# Fitting a nanobody to a TetR family regulator

A tryptophan, with the largest side chain a protein can offer, sits among leucines on a helical face of a TetR family transcriptional regulator from Nonomuraea. That face is our target, and the binder is a 112-residue nanobody.

Target sequence: MVPGLREELFEGMWQGVLAGGYAEGARWIAEQRELGRVQTGDPEATAAVLLSSLTYYPLLRLLIGHTPGDLEPERFLAAWVEHAAVTLGLPPAARP

Starting nanobody: EVQLVESGGGLVQAGGSLRLSCVASGITYGLVFFAWYRQPPGNERDWVATILPFSTSYADSVKGRFTVSRDNAKNTLYLQMNSLEPEDTATYYCWDLFRQIWGQGTLVTVSS

Residues are numbered sequentially along each chain, without an antibody numbering scheme, which makes that target tryptophan W80. Every structure and binding outcome here is predicted, and none is measured. Each step makes one mutation in the working design, the best nanobody so far, and is compared with it.

## Step 1: T56->G

How would binding shift if the binder took on T56->G in CDR2?

Prediction: It would probably stay about the same.

The threonine only grazes the target's E24, and glycine makes no steady contact. Elsewhere, binder Q100 picks up target R61, while binder Y29 and L52 lose target L77 and L51, respectively. The threonine side chain seems to contribute little, but with no gain from removing it, the working design keeps it.

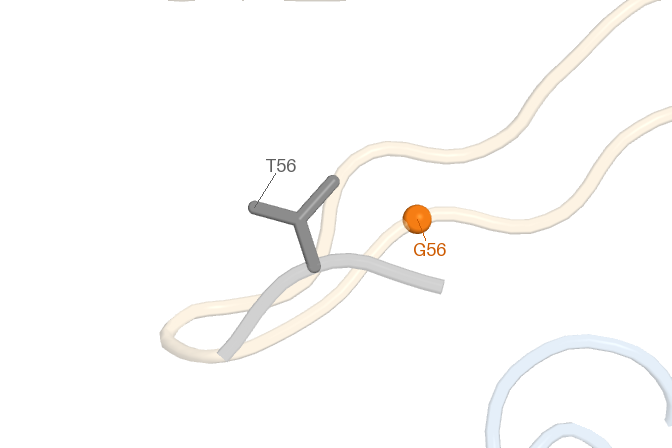
T56->G, with the old side chain in gray and the new residue in orange; target residues would be blue, but none is close enough to draw. Dashes in these pictures mark polar contacts in a single prediction; the description keeps to bonds found in a majority of the models.

## Step 2: F98->G

Could F98->G in CDR3 weaken the interaction with the target?

Prediction: Yes, it likely weakens it greatly.

F98 nestles among the target's L54, Y57, P58, P73, F76 and L77, a largely hydrophobic pocket well suited to an aromatic ring. With glycine, the nanobody has no reliable modelled position on the target. Emptying the pocket probably removes an anchor, and glycine may also loosen the loop. F98 stays.

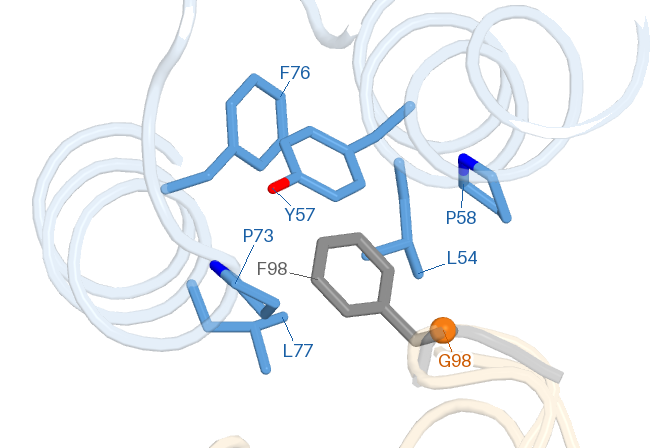
F98->G with the target's L54, Y57, P58, P73, F76 and L77.

## Step 3: V32->L

If you tried V32->L in CDR1, what would you anticipate for binding?

Prediction: An improvement.

Both valine and leucine rest against the target's L77, so a change of partner does not explain the gain. Leucine is one carbon larger and reaches farther, which may give a snugger fit on this nonpolar patch. L32 joins the working design.

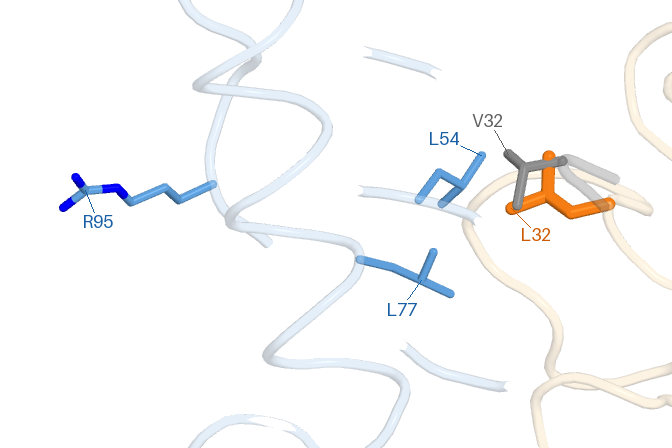
V32->L beside the target's L54 and L77.

## Step 4: R99->E

Does R99->E in CDR3 help binding, hurt it, or make no difference?

Prediction: It hurts, and badly.

R99 lies against the target's P73 and forms a salt bridge with its E74. The glutamate version yields no dependable pose. The likely cause is the loss of that salt bridge, perhaps compounded by putting one negative charge near another. The working design keeps R99.

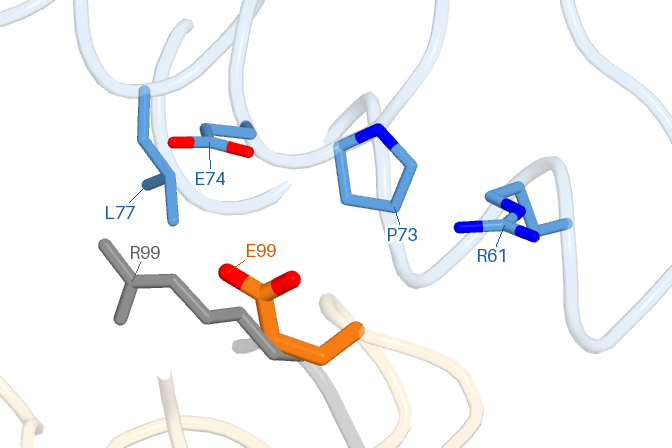
R99->E near the target's R61, P73, E74 and L77.

## Step 5: S55->Q

Does S55->Q in CDR2 favor binding or disfavor it?

Prediction: It disfavors it.

The small serine sits against the target's G21, where the lack of a side chain lets the binder approach the helix backbone. Glutamine only brushes target G16, G20, G21 and E24. The nanobody shifts, bringing its D46 near the target's like-charged E8. There seems to be too little room for a long side chain, and S55 remains.

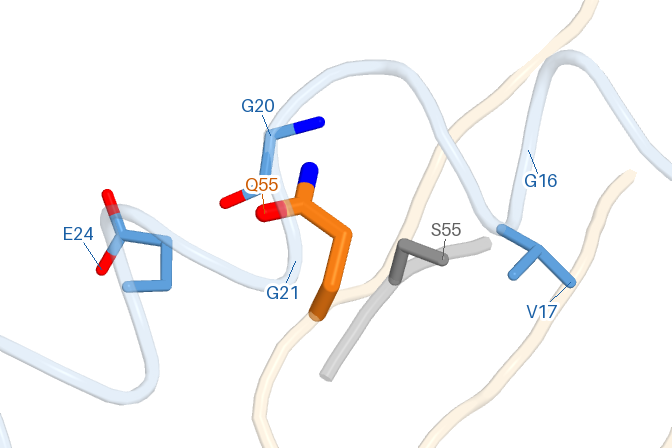
S55->Q with the target's G16, V17, G20, G21 and E24.

## Step 6: F33->Y

How would binding respond to F33->Y in CDR1?

Prediction: It would likely weaken.

Here the phenylalanine contacts the target's T55 and P58. Tyrosine holds on to T55 but trades P58 for L54. Its added hydroxyl needs space and ideally a hydrogen-bond partner, so it may nudge the ring out of a better position. F33 is retained.

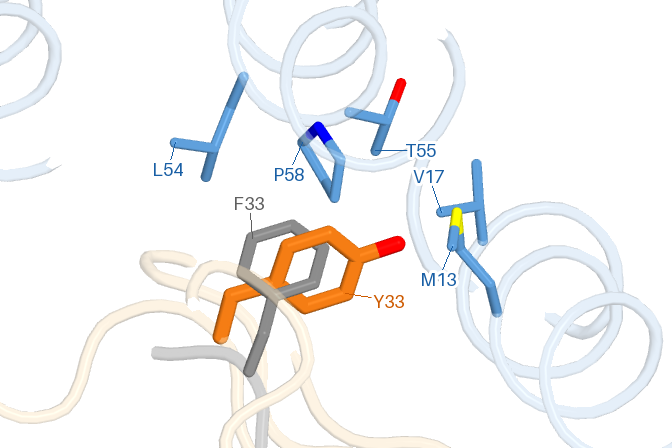
F33->Y among the target's M13, V17, L54, T55 and P58.

## Step 7: F54->Q

Could F54->Q in CDR2 loosen the binder's hold?

Prediction: Yes, it likely loosens it a great deal.

In the working design, F54 presses against the target's W28 and L51. With glutamine, the prediction cannot place the nanobody with confidence. A flexible polar amide is probably a poor substitute for a broad, flat ring against these hydrophobic neighbors. The mutation is dropped.

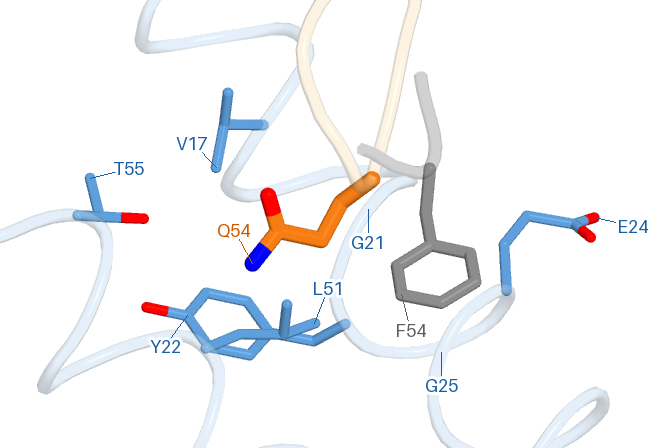
F54->Q with target residues including G21, E24, G25 and L51.

## Step 8: F54->I

What would you anticipate for binding if you tried F54->I at the same CDR2 position?

Prediction: A steep decline.

Isoleucine preserves the hydrophobic character that suits the target's W28 and L51, yet it also leaves the complex without a trustworthy pose. Taken with the glutamine result, this suggests that being nonpolar is not enough, and that the ring's size and flat shape matter. F54 stays.

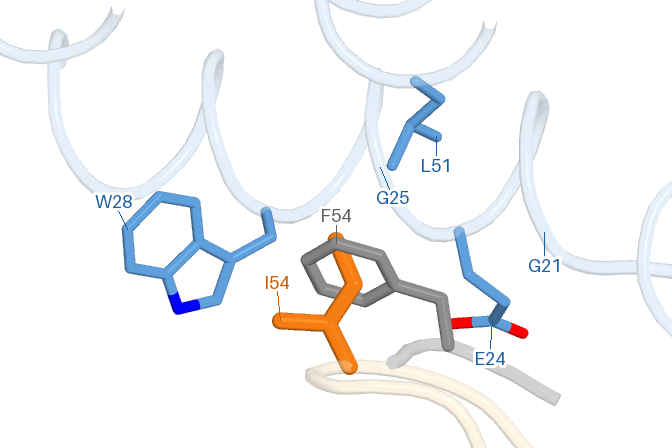
F54->I with the target's G21, E24, G25, W28 and L51.

## Step 9: Y29->R

Rate Y29->R in CDR1: helps, hurts, or neutral?

Prediction: It hurts.

The tyrosine covers the target's L77, A78 and V81. Arginine keeps the first two and loses V81, while binder S57 gains a contact with target G16. A positive charge may sit poorly on this nonpolar stretch of helix, though the contacts alone do not settle the cause. Arginine is not adopted.

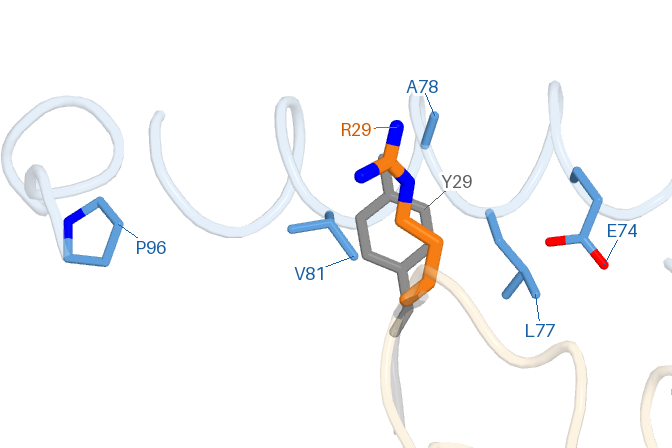
Y29->R near the target's E74, L77, A78 and V81.

## Step 10: Y29->Q

Does Y29->Q, at the same CDR1 position, favor binding or disfavor it?

Prediction: It favors it.

Like arginine, glutamine keeps the target's L77 and A78 and gives up V81, and binder S57 again meets target G16. The same contact changes thus accompany opposite outcomes and cannot explain them. One possibility is that this spot prefers a neutral side chain less bulky than tyrosine. Q29 joins L32 in the working design.

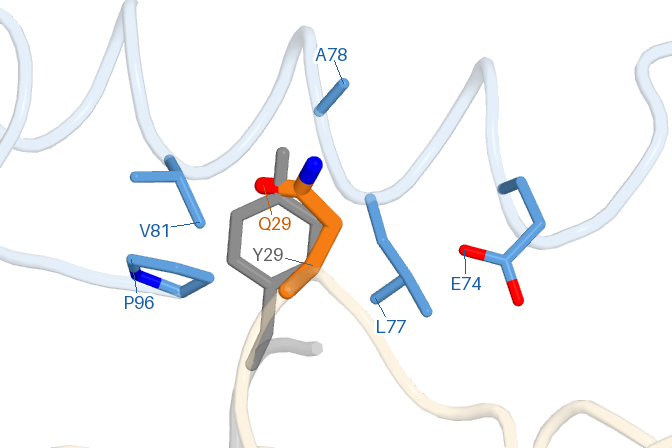
Y29->Q near the target's E74, L77, A78 and V81.

## Step 11: F98->T

How would binding shift if CDR3 took on F98->T?

Prediction: It would likely weaken sharply.

F98 still occupies the pocket lined by the target's L54, Y57, P58, P73, F76 and L77, and its backbone now hydrogen-bonds to target R61. Threonine, like glycine, gives no convincing pose. Since threonine adds far less flexibility than glycine, the missing ring is the likelier explanation for both. F98 is kept.

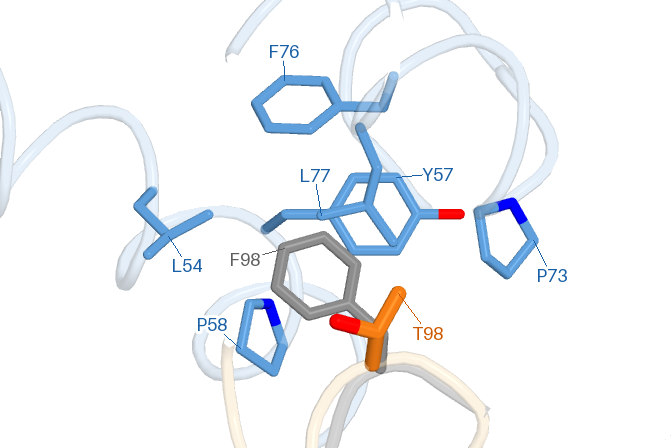
F98->T with the target's L54, Y57, P58, P73, F76 and L77.

## Step 12: F33->W

Could F33->W in CDR1 weaken the interaction?

Prediction: Yes, it likely does.

F33 now touches the target's M13, W14, T55 and P58, and tryptophan keeps all but W14. Other binder residues readjust: Y37 leaves target L9 and hydrogen-bonds to the backbone of target G12, and T50 gains target G16. Binder W47 and S55 lose target G12 and G21, respectively.

Both larger aromatics fare worse, suggesting a space already well filled by phenylalanine. F33 remains.

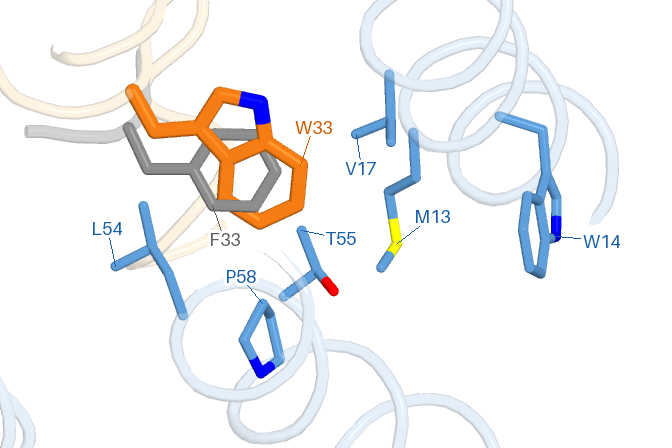
F33->W among the target's M13, W14, V17, L54, T55 and P58.

## Step 13: S55->K

If you tried S55->K in CDR2, what outcome would you expect?

Prediction: A large decline in binding.

Serine hydrogen-bonds to the backbone of the target's G21 and lies against G21 and E24. Lysine contacts target G20 and G21, but loses the hydrogen bond and forms no salt bridge with E24.

The pose shifts too. Binder F33 exchanges target M13 and P58 for L54, binder Y37 moves from target L9 to E8, and binder T50 meets target V17. As with glutamine, a long side chain appears to unseat the nanobody. S55 stays.

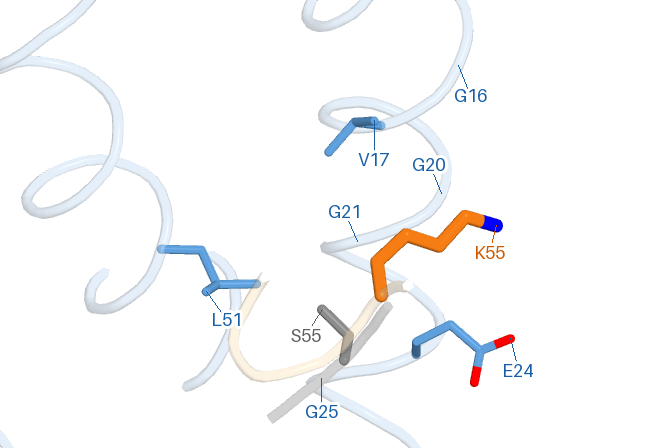
S55->K with target residues including G20, G21, E24 and G25.

## Step 14: R99->L

Is R99->L in CDR3 helpful, harmful, or neutral for binding?

Prediction: Very harmful.

Leucine could in principle replace arginine's packing against the target's P73, but not its salt bridge to target E74. No well-defined pose emerges. Because a neutral side chain also fares badly, repulsion is not needed to explain the glutamate result. Losing arginine's charge and reach may be enough, and R99 is retained.

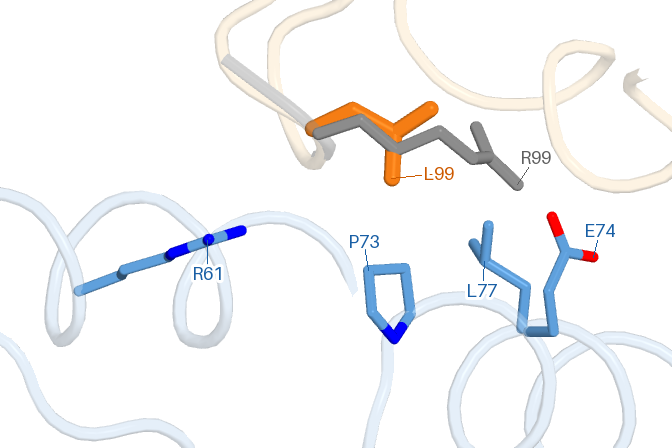
R99->L near the target's R61, P73, E74 and L77.

## Step 15: P53->F

Does P53->F in CDR2 work for binding or against it?

Prediction: Strongly against it.

The proline tucks against the target's L54 and W80. Phenylalanine keeps only W80, and its neighbor, binder F54, loses contact with that tryptophan. Binder F33 and Y37 also lose target M13 and L9, respectively. Proline's compact ring probably both fits the space and holds the loop in shape. The working design keeps P53.

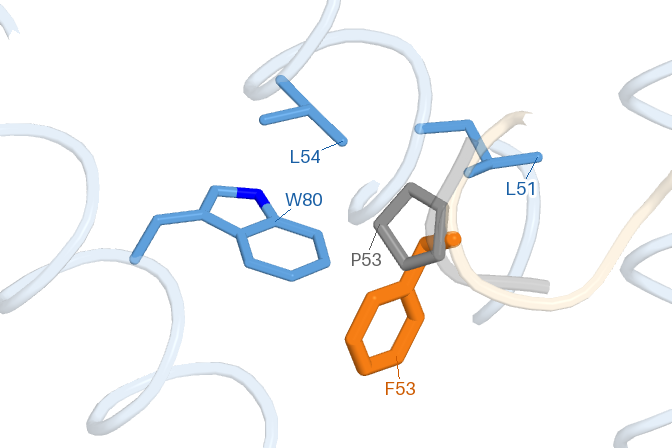
P53->F beside the target's L51, L54 and W80.

## Step 16: L97->F

How would binding change if the binder took on L97->F in CDR3?

Prediction: It would probably strengthen.

Leucine reaches only the target's M13. Phenylalanine keeps that contact and extends to target F10 and P58. The larger ring seems to cover hydrophobic surface that leucine leaves unused, including an aromatic partner. F97 enters the working design.

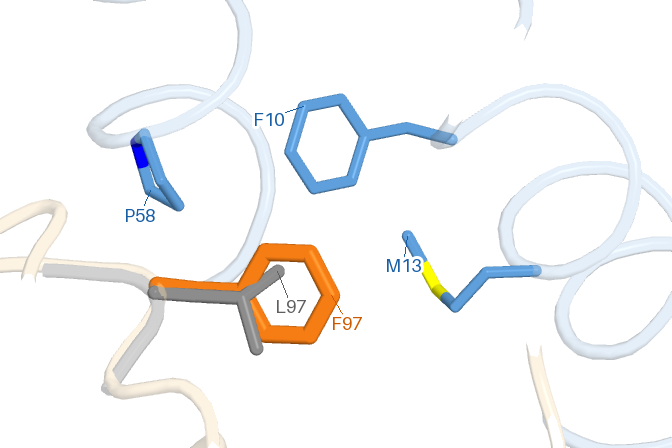
L97->F with the target's F10, M13 and P58.

## The resulting nanobody

The best design carries Y29->Q, V32->L and L97->F. It has a confidently modelled interface and is predicted to bind far better than the starting nanobody.

Final sequence: EVQLVESGGGLVQAGGSLRLSCVASGITQGLLFFAWYRQPPGNERDWVATILPFSTSYADSVKGRFTVSRDNAKNTLYLQMNSLEPEDTATYYCWDFFRQIWGQGTLVTVSS

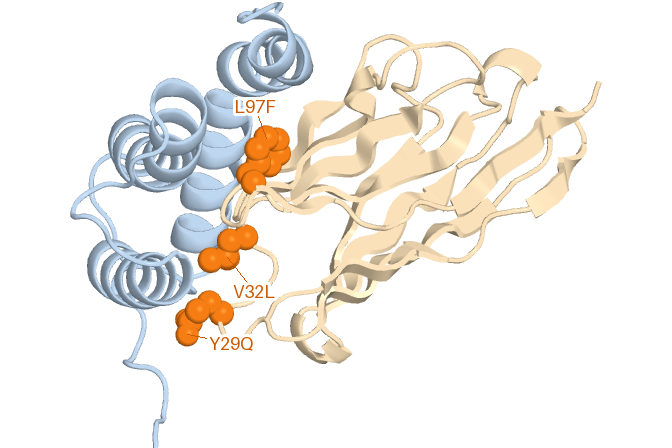
The final complex, with the target in pale blue, the binder in pale orange and the side chains that differ from the start as orange spheres.

## What this target wants from a binder

The predictions favor two aromatic anchors. Binder F98 fills the pocket around the target's Y57, P58 and F76, while binder F54 ends up among the target's W28, L50, L51, W80 and L88. Binder R99 complements them with a salt bridge to target E74.

Around these, the models reward a close fit: F97 over the target's F10, M13 and P58, F33 beside target W14 and T55, and L32 against target L77 and W80. CDR2 does best with compact P53 against target W80 and small S55 at the backbone of target G21. Neutral glutamine is the best option tried at binder position 29, while the side chain at 56 seems to matter little. Framework residues Y37, W47 and W102 also touch the target, but are untested.

The predictions argue against giving up the rings at binder positions 54 and 98, removing the positive charge at 99, or placing arginine at 29. They also discourage extra bulk at 33, 53 and 55. Larger side chains are favored at 32 and 97, where the target appears to have nonpolar surface left to cover.